# Fitting a nanobody to an acyl carrier protein

How can a binder cover an exposed hydrophobic helix while satisfying the acidic groups around it? This site, on an acyl carrier protein from Eubacteriales, offers isoleucine and valine side chains bordered by aspartates and glutamates. Burying the first kind is usually favorable, while burying the second without polar partners is costly. Every structure and outcome here is a computed prediction, and none comes from an experiment.

Target sequence: MNDKLLEILDGTIGKQLTVNIAKIGEKDNLFDYGLDSIGFINVVIELEKQYDIFIDEDDLDLDTFNNIEHIRKYVQQKVDEKEL

Starting nanobody sequence: QVQLQESGGGLVQAGGSLRLSCAASERLSDTYVVGWFRQGPGKEREFAAAIQLSNDRTYYADSVKGRFTISRDNDKNTVYLQMNSLKPDDTAVYYCAALDLSENGNLYDWFDEGYWGQGTQVTVSS

Computed backbone of the complex, before any changes:
Amino acid sequence: MNDKLLEILDGTIGKQLTVNIAKIGEKDNLFDYGLDSIGFINVVIELEKQYDIFIDEDDLDLDTFNNIEHIRKYVQQKVDEKEL
Amino acid sequence: QVQLQESGGGLVQAGGSLRLSCAASERLSDTYVVGWFRQGPGKEREFAAAIQLSNDRTYYADSVKGRFTISRDNDKNTVYLQMNSLKPDDTAVYYCAALDLSENGNLYDWFDEGYWGQGTQVTVSS
Repeated sequence: MNDKLLEILDGTIGKQLTVNIAKIGEKDNLFDYGLDSIGFINVVIELEKQYDIFIDEDDLDLDTFNNIEHIRKYVQQKVDEKEL
Repeated sequence: QVQLQESGGGLVQAGGSLRLSCAASERLSDTYVVGWFRQGPGKEREFAAAIQLSNDRTYYADSVKGRFTISRDNDKNTVYLQMNSLKPDDTAVYYCAALDLSENGNLYDWFDEGYWGQGTQVTVSS
């Protein structure tokens, strides 16, 4: 199935990850699979670009903004807010 | 060609503060990300902080979060790094680096395609 978020993440940080992103659980911490600070910044910038959203600096907590599930919910929330 | 010049380094006691400046030779467009990297004795160069010029979004390495603040002055083409609560482990050469995101789609390109200053030494004594 085409998954826009997974395609963005794979294209942005996939080469750094120790396994294929499709094999990472949605609640797994991406930093445990090779994500680093530069990769994290890449992800934030690419998400803002691809979804045309703004990610609040206060929401960039590495203890929570570190897995696919949280990123997916966050991006969906921001996209929904923009469409109002 | 963009040229970057760091200043503000020096010797400071643990717990002290310093403010680093990175002056660009020309105004950087808002498509740039500007950051600070540091290299301690015997260590590889590591990311410390960055600011995205399009929206002033800031990013910090865990090791400096809460102690360092990156900012900029649009009128002076200058990016600053305010360093508080300095520790001996913060001893390093601090490099300013800039990357144009309109021409580079990946921040790992910073190391090959970015503009880099010559560095400024920060030494924190115990």

Residues are numbered sequentially along each chain, without an antibody numbering scheme. At the start, the nanobody's framework, CDR2 and CDR3 cover the target's helical Ile38, Ile41, Val44 and Ile45, with CDR2 also reaching Glu48 and Glu57. Each mutant is made from the working design, the best nanobody so far, and replaces it only by ranking better.

## 1. Arg57 to Leu

What follows if the binder's CDR2 residue Arg57 becomes leucine?

Prediction: The mutant ranks far worse. Arg57 forms a salt bridge with the target's Glu48, hydrogen-bonds to its Ile55 backbone and lies against its Phe54 and Glu57. The mutant has no reliable placement, probably because nothing in this design takes over that polar role.

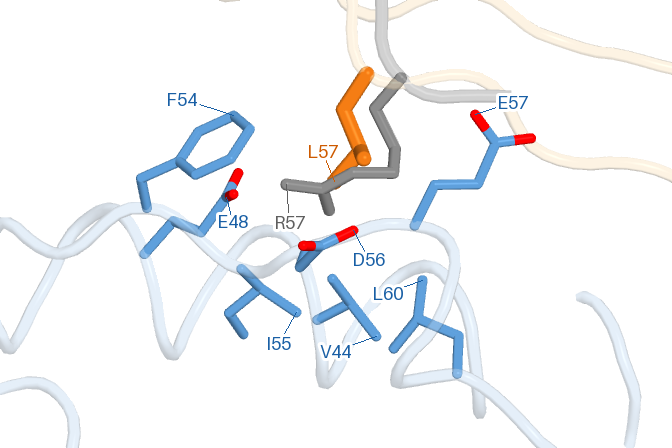
Arg57 to Leu near the target's Glu48, Phe54 and Glu57, with the old side chain gray, the new one orange and target residues blue. Only one of the repeated predictions is pictured each time, with dashes for its possible hydrogen bonds; the text counts only contacts that most of the models share.

## 2. Leu107 to Ile

In CDR3, how does an isomer of Leu107 fare?

Prediction: It scores below the working design. Leu107 rests on the target's Ile41, Asn42 and Ile45, and its backbone hydrogen-bonds to that asparagine. The model cannot place the mutant confidently; branching nearer the backbone may spoil the fit.

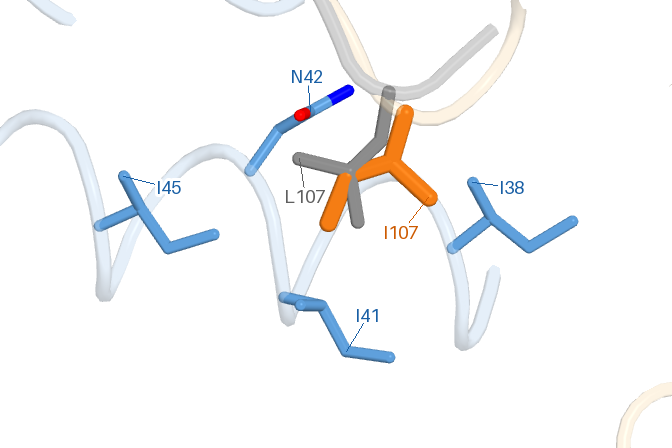
Leu107 to Ile beside the target's Ile41, Asn42 and Ile45.

## 3. Tyr59 to Val, Leu101 to Thr

What if Tyr59 in CDR2 and Leu101 in CDR3 both shrink?

Prediction: The pair is predicted to impair binding severely. Tyr59 covers the target's Ile41 and Val44, and Leu101 its Ile45. No dependable pose remains. Lost hydrophobic coverage is plausible, but neither substitution can be singled out.

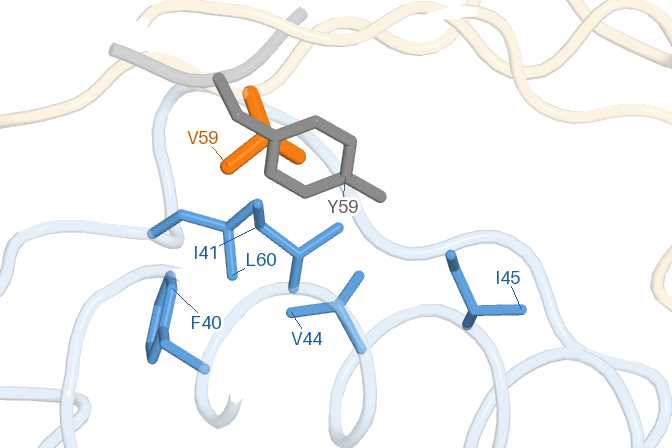
Tyr59 to Val near the target's Ile41 and Val44.

## 4. Tyr59 to Leu

How does Tyr59 to Leu do by itself?

Prediction: Predicted affinity is much lower, and the pose is uncertain. Leucine is hydrophobic too, so the target's Ile41 and Val44 seem to need something more, perhaps the reach and flat face of a ring.

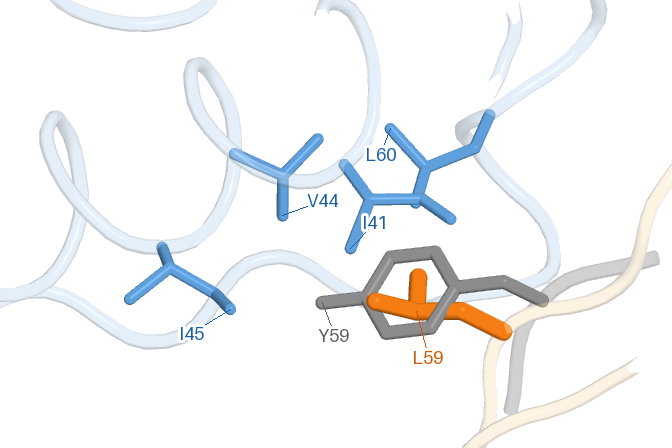
Tyr59 to Leu near the target's Ile41 and Val44.

## 5. Tyr59 to Asn, Tyr108 to Phe

What happens when Tyr59 becomes asparagine and CDR3's Tyr108 loses its hydroxyl?

Prediction: The mutant is far less likely to bind, by the model. Tyr108 contacts the target's Gln16 and Ile38 and hydrogen-bonds to Asp36 and the Gly39 backbone, bonds a phenylalanine side chain cannot make. However, losing the Tyr59 ring could alone explain why no clear pose emerges, so the hydroxyl's value is unresolved.

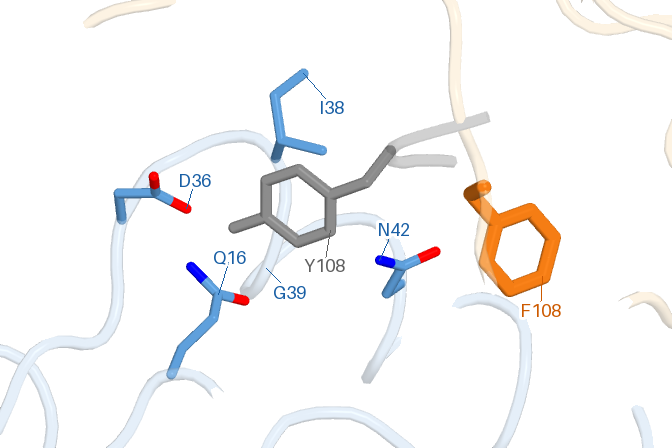
Tyr108 to Phe, overlaid on the earlier design's pose, near the target's Gln16, Asp36 and Gly39.

## 6. Leu107 to Met

How does flexible methionine compare with Leu107?

Prediction: It ranks worse, and its position on the target is unsettled. The surface formed by the target's Ile41, Asn42 and Ile45 apparently selects for leucine's shape as well as its hydrophobicity.

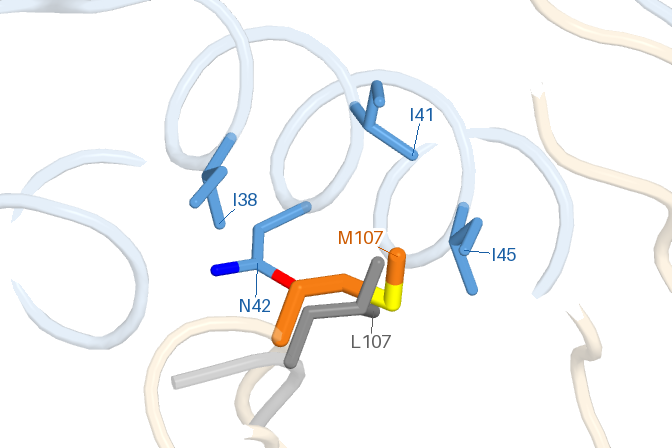
Leu107 to Met beside the target's Ile41, Asn42 and Ile45.

## 7. Gly105 to Thr

What does a threonine in place of CDR3's Gly105 do?

Prediction: The mutant scores above the working design and replaces it. Gly105 has no lasting target contact, whereas the Thr105 backbone hydrogen-bonds to the target's Asn42. The binder's Asn106 gives up its own bond to Asn42, and Tyr59 now reaches the target's Leu60. Since the new bond comes from the backbone, threonine may act by restricting the loop's shape.

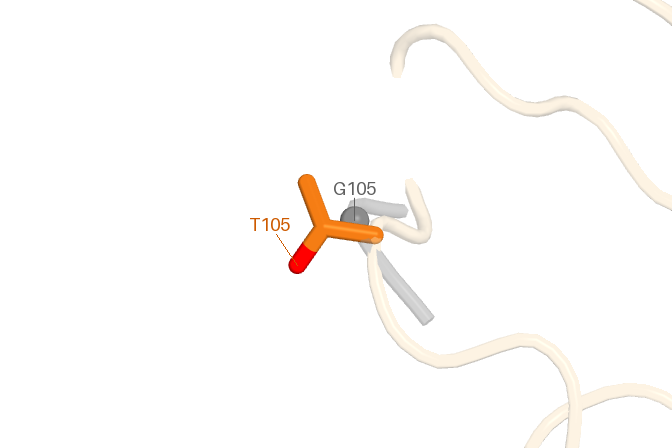
Gly105 to Thr, with no target residue near enough to be drawn.

## 8. Leu107 to Val, Trp110 to Pro

Within CDR3, what comes of pairing Leu107 to Val with Trp110 to Pro?

Prediction: The mutant ranks much worse and has no trustworthy pose. Valine shortens the side chain facing the target's Ile41 and Ile45. Proline removes the ring covering the target's Ile38 and constrains the backbone. Either could be responsible.

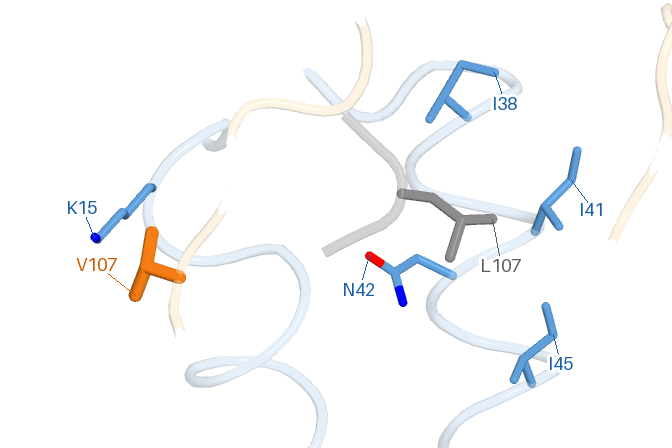
Leu107 to Val, overlaid on the earlier design's pose, near the target's Ile41, Asn42 and Ile45.

## 9. Leu107 to Ile

With Thr105 present, how does Leu107 to Ile fare?

Prediction: It scores far below the working design. Ile107 keeps the contacts with the target's Ile41 and Asn42, including the backbone bond, but touches Ile38 instead of Ile45. New hydrogen bonds, from the binder's Asn106 and Tyr108 to the target's Asn42 and Gln16 respectively, do not compensate. Leaving Ile45 may matter, though the contacts hardly explain so large a drop.

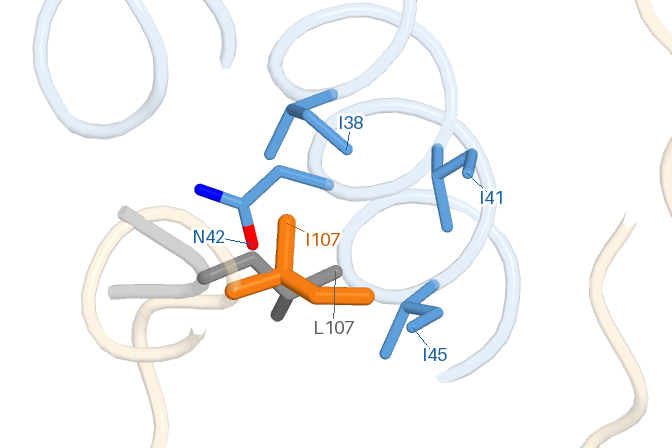
Leu107 to Ile among the target's Ile38, Ile41, Asn42 and Ile45.

## 10. Arg57 to Thr, Thr58 to Ser

What if CDR2 carries smaller residues at both 57 and 58?

Prediction: Computed affinity is much lower. Thr57 only grazes the target's Phe54 and Glu57, and arginine's links to Glu48 and the Ile55 backbone disappear. Ser58 still hydrogen-bonds to the target's Glu57, through its backbone. Losing arginine is the likelier cause, although this mutant does not isolate it.

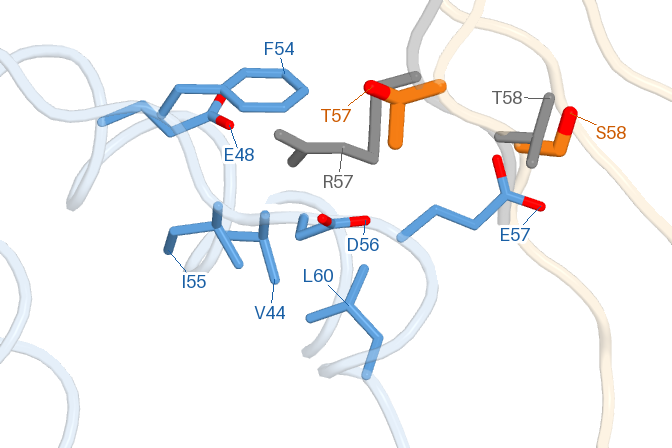
Arg57 to Thr and Thr58 to Ser near the target's Glu48, Phe54 and Glu57.

## 11. Arg57 to Tyr

How does a large, neutral hydrogen-bond donor perform in place of Arg57?

Prediction: Tyrosine is predicted to impair binding greatly. It hydrogen-bonds to the target's Glu48 and lies against Phe54, and the binder's Thr58 gains a backbone bond to the target's Glu57. The salt bridge and the bond to the target's Ile55 are gone, suggesting that a neutral donor is a poor substitute for charge near Glu48.

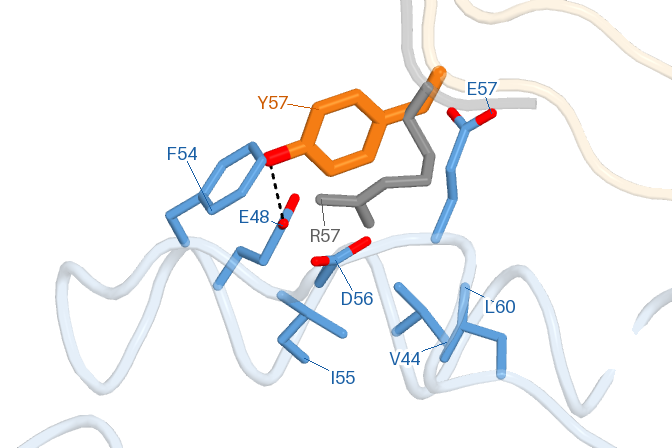
Arg57 to Tyr near the target's Glu48, Phe54 and Ile55.

## 12. Tyr108 to Val

What results from replacing Tyr108 alone with valine?

Prediction: The mutant ranks far worse. Val108 meets the target's Asn42, with a backbone hydrogen bond, in place of Gln16, Asp36, Ile38 and Gly39. The pose shifts: Leu107 leaves the target's Ile41 and Asn42, and the binder's Asp62 approaches the like-charged target Asp61. Tyr108 therefore appears to help orient the whole nanobody.

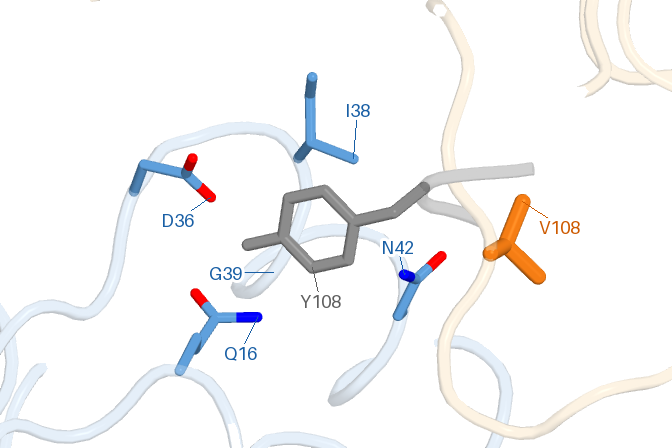
Tyr108 to Val near the target's Asp36, Ile38 and Asn42.

## 13. Phe111 to Tyr

What does adding a hydroxyl to CDR3's Phe111 change?

Prediction: The mutant scores about level with the working design, which keeps phenylalanine. Phe111 leans on the target's Ile38, while Tyr111 only brushes it. This contact is probably peripheral.

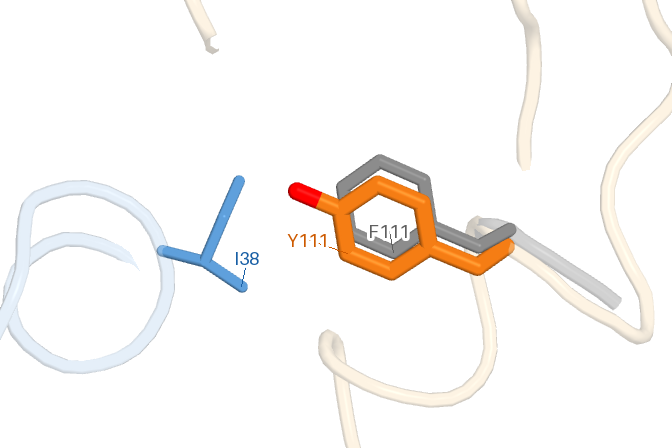
Phe111 to Tyr beside the target's Ile38.

## 14. Tyr59 to Arg

Given the acidic target, how does arginine do in place of Tyr59?

Prediction: By the model, binding is much less likely, and no firm pose is found. Tyr59 faces the target's Ile41, Val44 and Leu60. Arginine has length, but presumably suits this nonpolar patch poorly with its charge and lack of a ring.

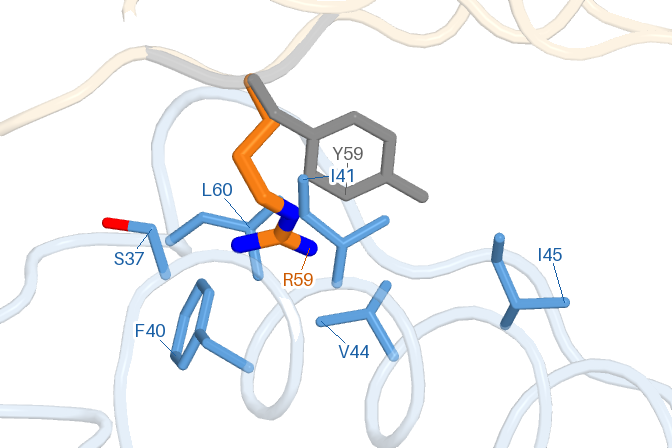
Tyr59 to Arg, overlaid on the earlier design's pose, near the target's Ile41, Val44 and Leu60.

## 15. Ala50 to Thr

What happens when CDR2's Ala50 grows into threonine?

Prediction: The mutant ranks worse. Both residues make only slight contact with the target's Ile41. Asn106 regains its bond to the target's Asn42, but Arg57 and Leu107 stop packing against the target's Glu57 and Ile45, respectively. The added bulk may disturb the surrounding fit.

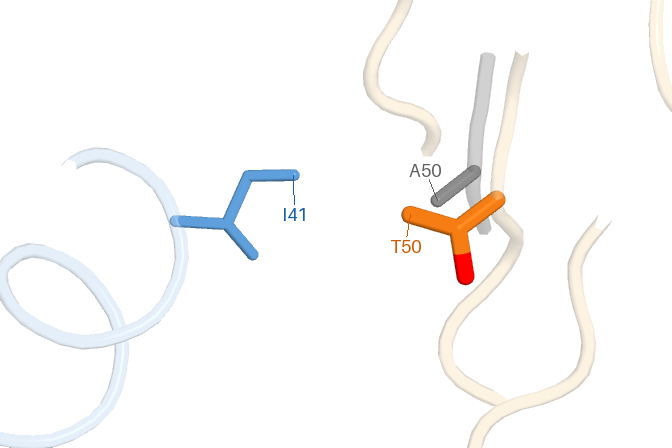
Ala50 to Thr beside the target's Ile41.

## 16. Asn55 to Arg

How does arginine fare in place of CDR2's Asn55?

Prediction: Predicted affinity is higher, and this mutant becomes the working design. Asn55 scarcely reaches the target's Glu48 and Phe54; Arg55 packs against both and forms a salt bridge with the glutamate. The binder's Arg57 trades contact with the target's Phe54 for Leu60, and Tyr59 adds the target's Phe40. Length and complementary charge probably both help.

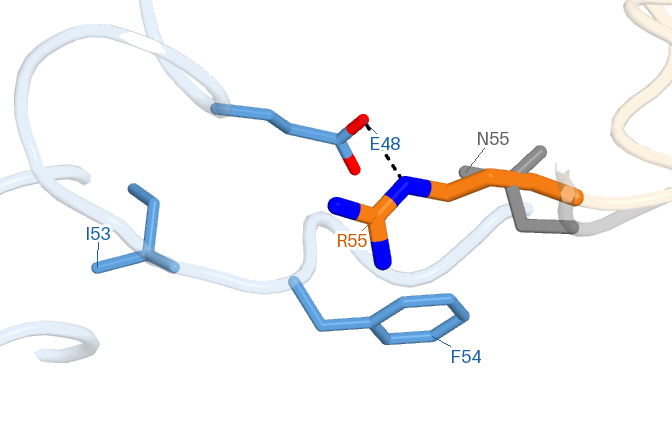
Asn55 to Arg near the target's Glu48 and Phe54.

## 17. Tyr59 to Val

With Arg55 present, what does Tyr59 to Val do alone?

Prediction: It scores far below the working design. Of the target's Phe40, Ile41, Val44 and Leu60, valine retains only Ile41. Binder Phe47 loses that isoleucine, Arg55 loses its packing against the target's Glu48, and Thr105 its bond to the target's Asn42. Arg57 and Asn106 pick up the target's Val44 and Asn42 without making up the difference. The ring seems to support contacts beyond its own.

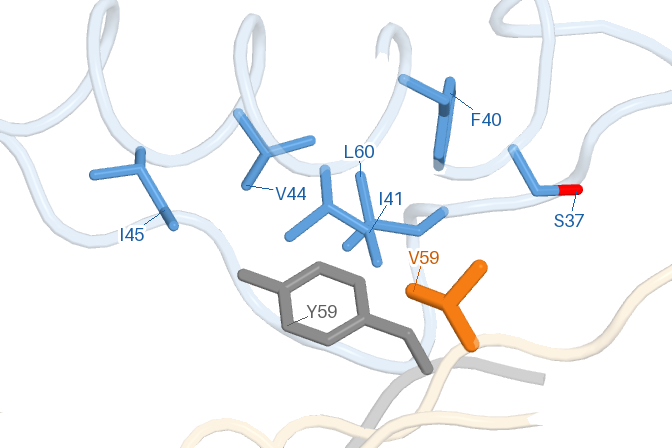
Tyr59 to Val near the target's Phe40, Ile41, Val44 and Leu60.

## 18. Arg57 to Met, Thr58 to Arg

What if CDR2 takes methionine at 57 and arginine at 58?

Prediction: The pair is predicted to improve binding and is carried forward. Met57 gives up arginine's polar bonds and lies against the target's Ile55, Glu57 and Leu60. Where Thr58 hydrogen-bonds to the target's Glu57, Arg58 offers a backbone bond, packing and a salt bridge.

The binder's Arg55 packs less against the target's Glu48 but keeps that salt bridge and takes over the bond to the Ile55 backbone, while Tyr59 leaves the target's Phe40. Arg55 plausibly frees position 57 from a role that earlier mutants left unfilled. Neither new substitution can be credited separately.

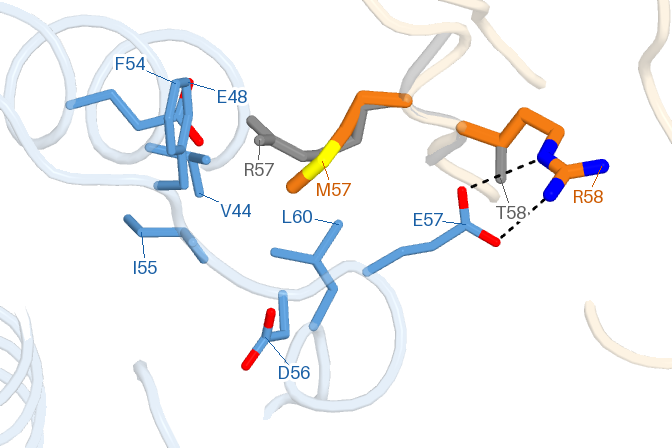
Arg57 to Met and Thr58 to Arg near the target's Ile55, Glu57 and Leu60.

## The resulting design

The best design combines Asn55 to Arg, Arg57 to Met, Thr58 to Arg and Gly105 to Thr. It ranks far better than the start, and its interface is predicted with confidence.

Final nanobody sequence: QVQLQESGGGLVQAGGSLRLSCAASERLSDTYVVGWFRQGPGKEREFAAAIQLSRDMRYYADSVKGRFTISRDNDKNTVYLQMNSLKPDDTAVYYCAALDLSENTNLYDWFDEGYWGQGTQVTVSS

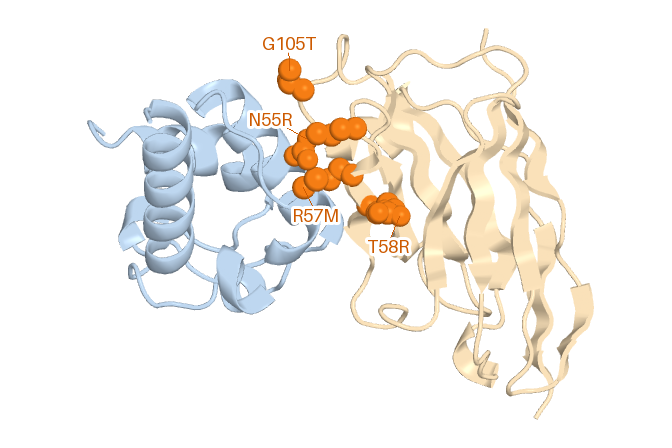
The final complex, with the target pale blue, the binder pale orange and side chains differing from the start as orange spheres.

## What this target asks of a binder

Over the target's hydrophobic helix, the predictions favor closely matched shapes: the ring of binder Tyr59 on Ile41, Val44 and Leu60, and binder Leu107 on Ile41 and Ile45. Tyr108 appears to anchor the end near the target's Asp36 and Gly39. The binder's Phe37, Phe47 and Trp110 cover the target's Ile38, though none is tested alone.

At the acidic edge, they favor arginine at binder position 55 for the target's Glu48, together with Met57 and Arg58 near the target's Glu57. In CDR3, they favor threonine at 105, with the loop's backbone bonded to the target's Asn42.

The predictions argue against smaller or charged residues at binder position 59, even close relatives of leucine at 107, valine at 108 and threonine at 50. They also discourage removing Arg57 unless another positive side chain meets the target's Glu48.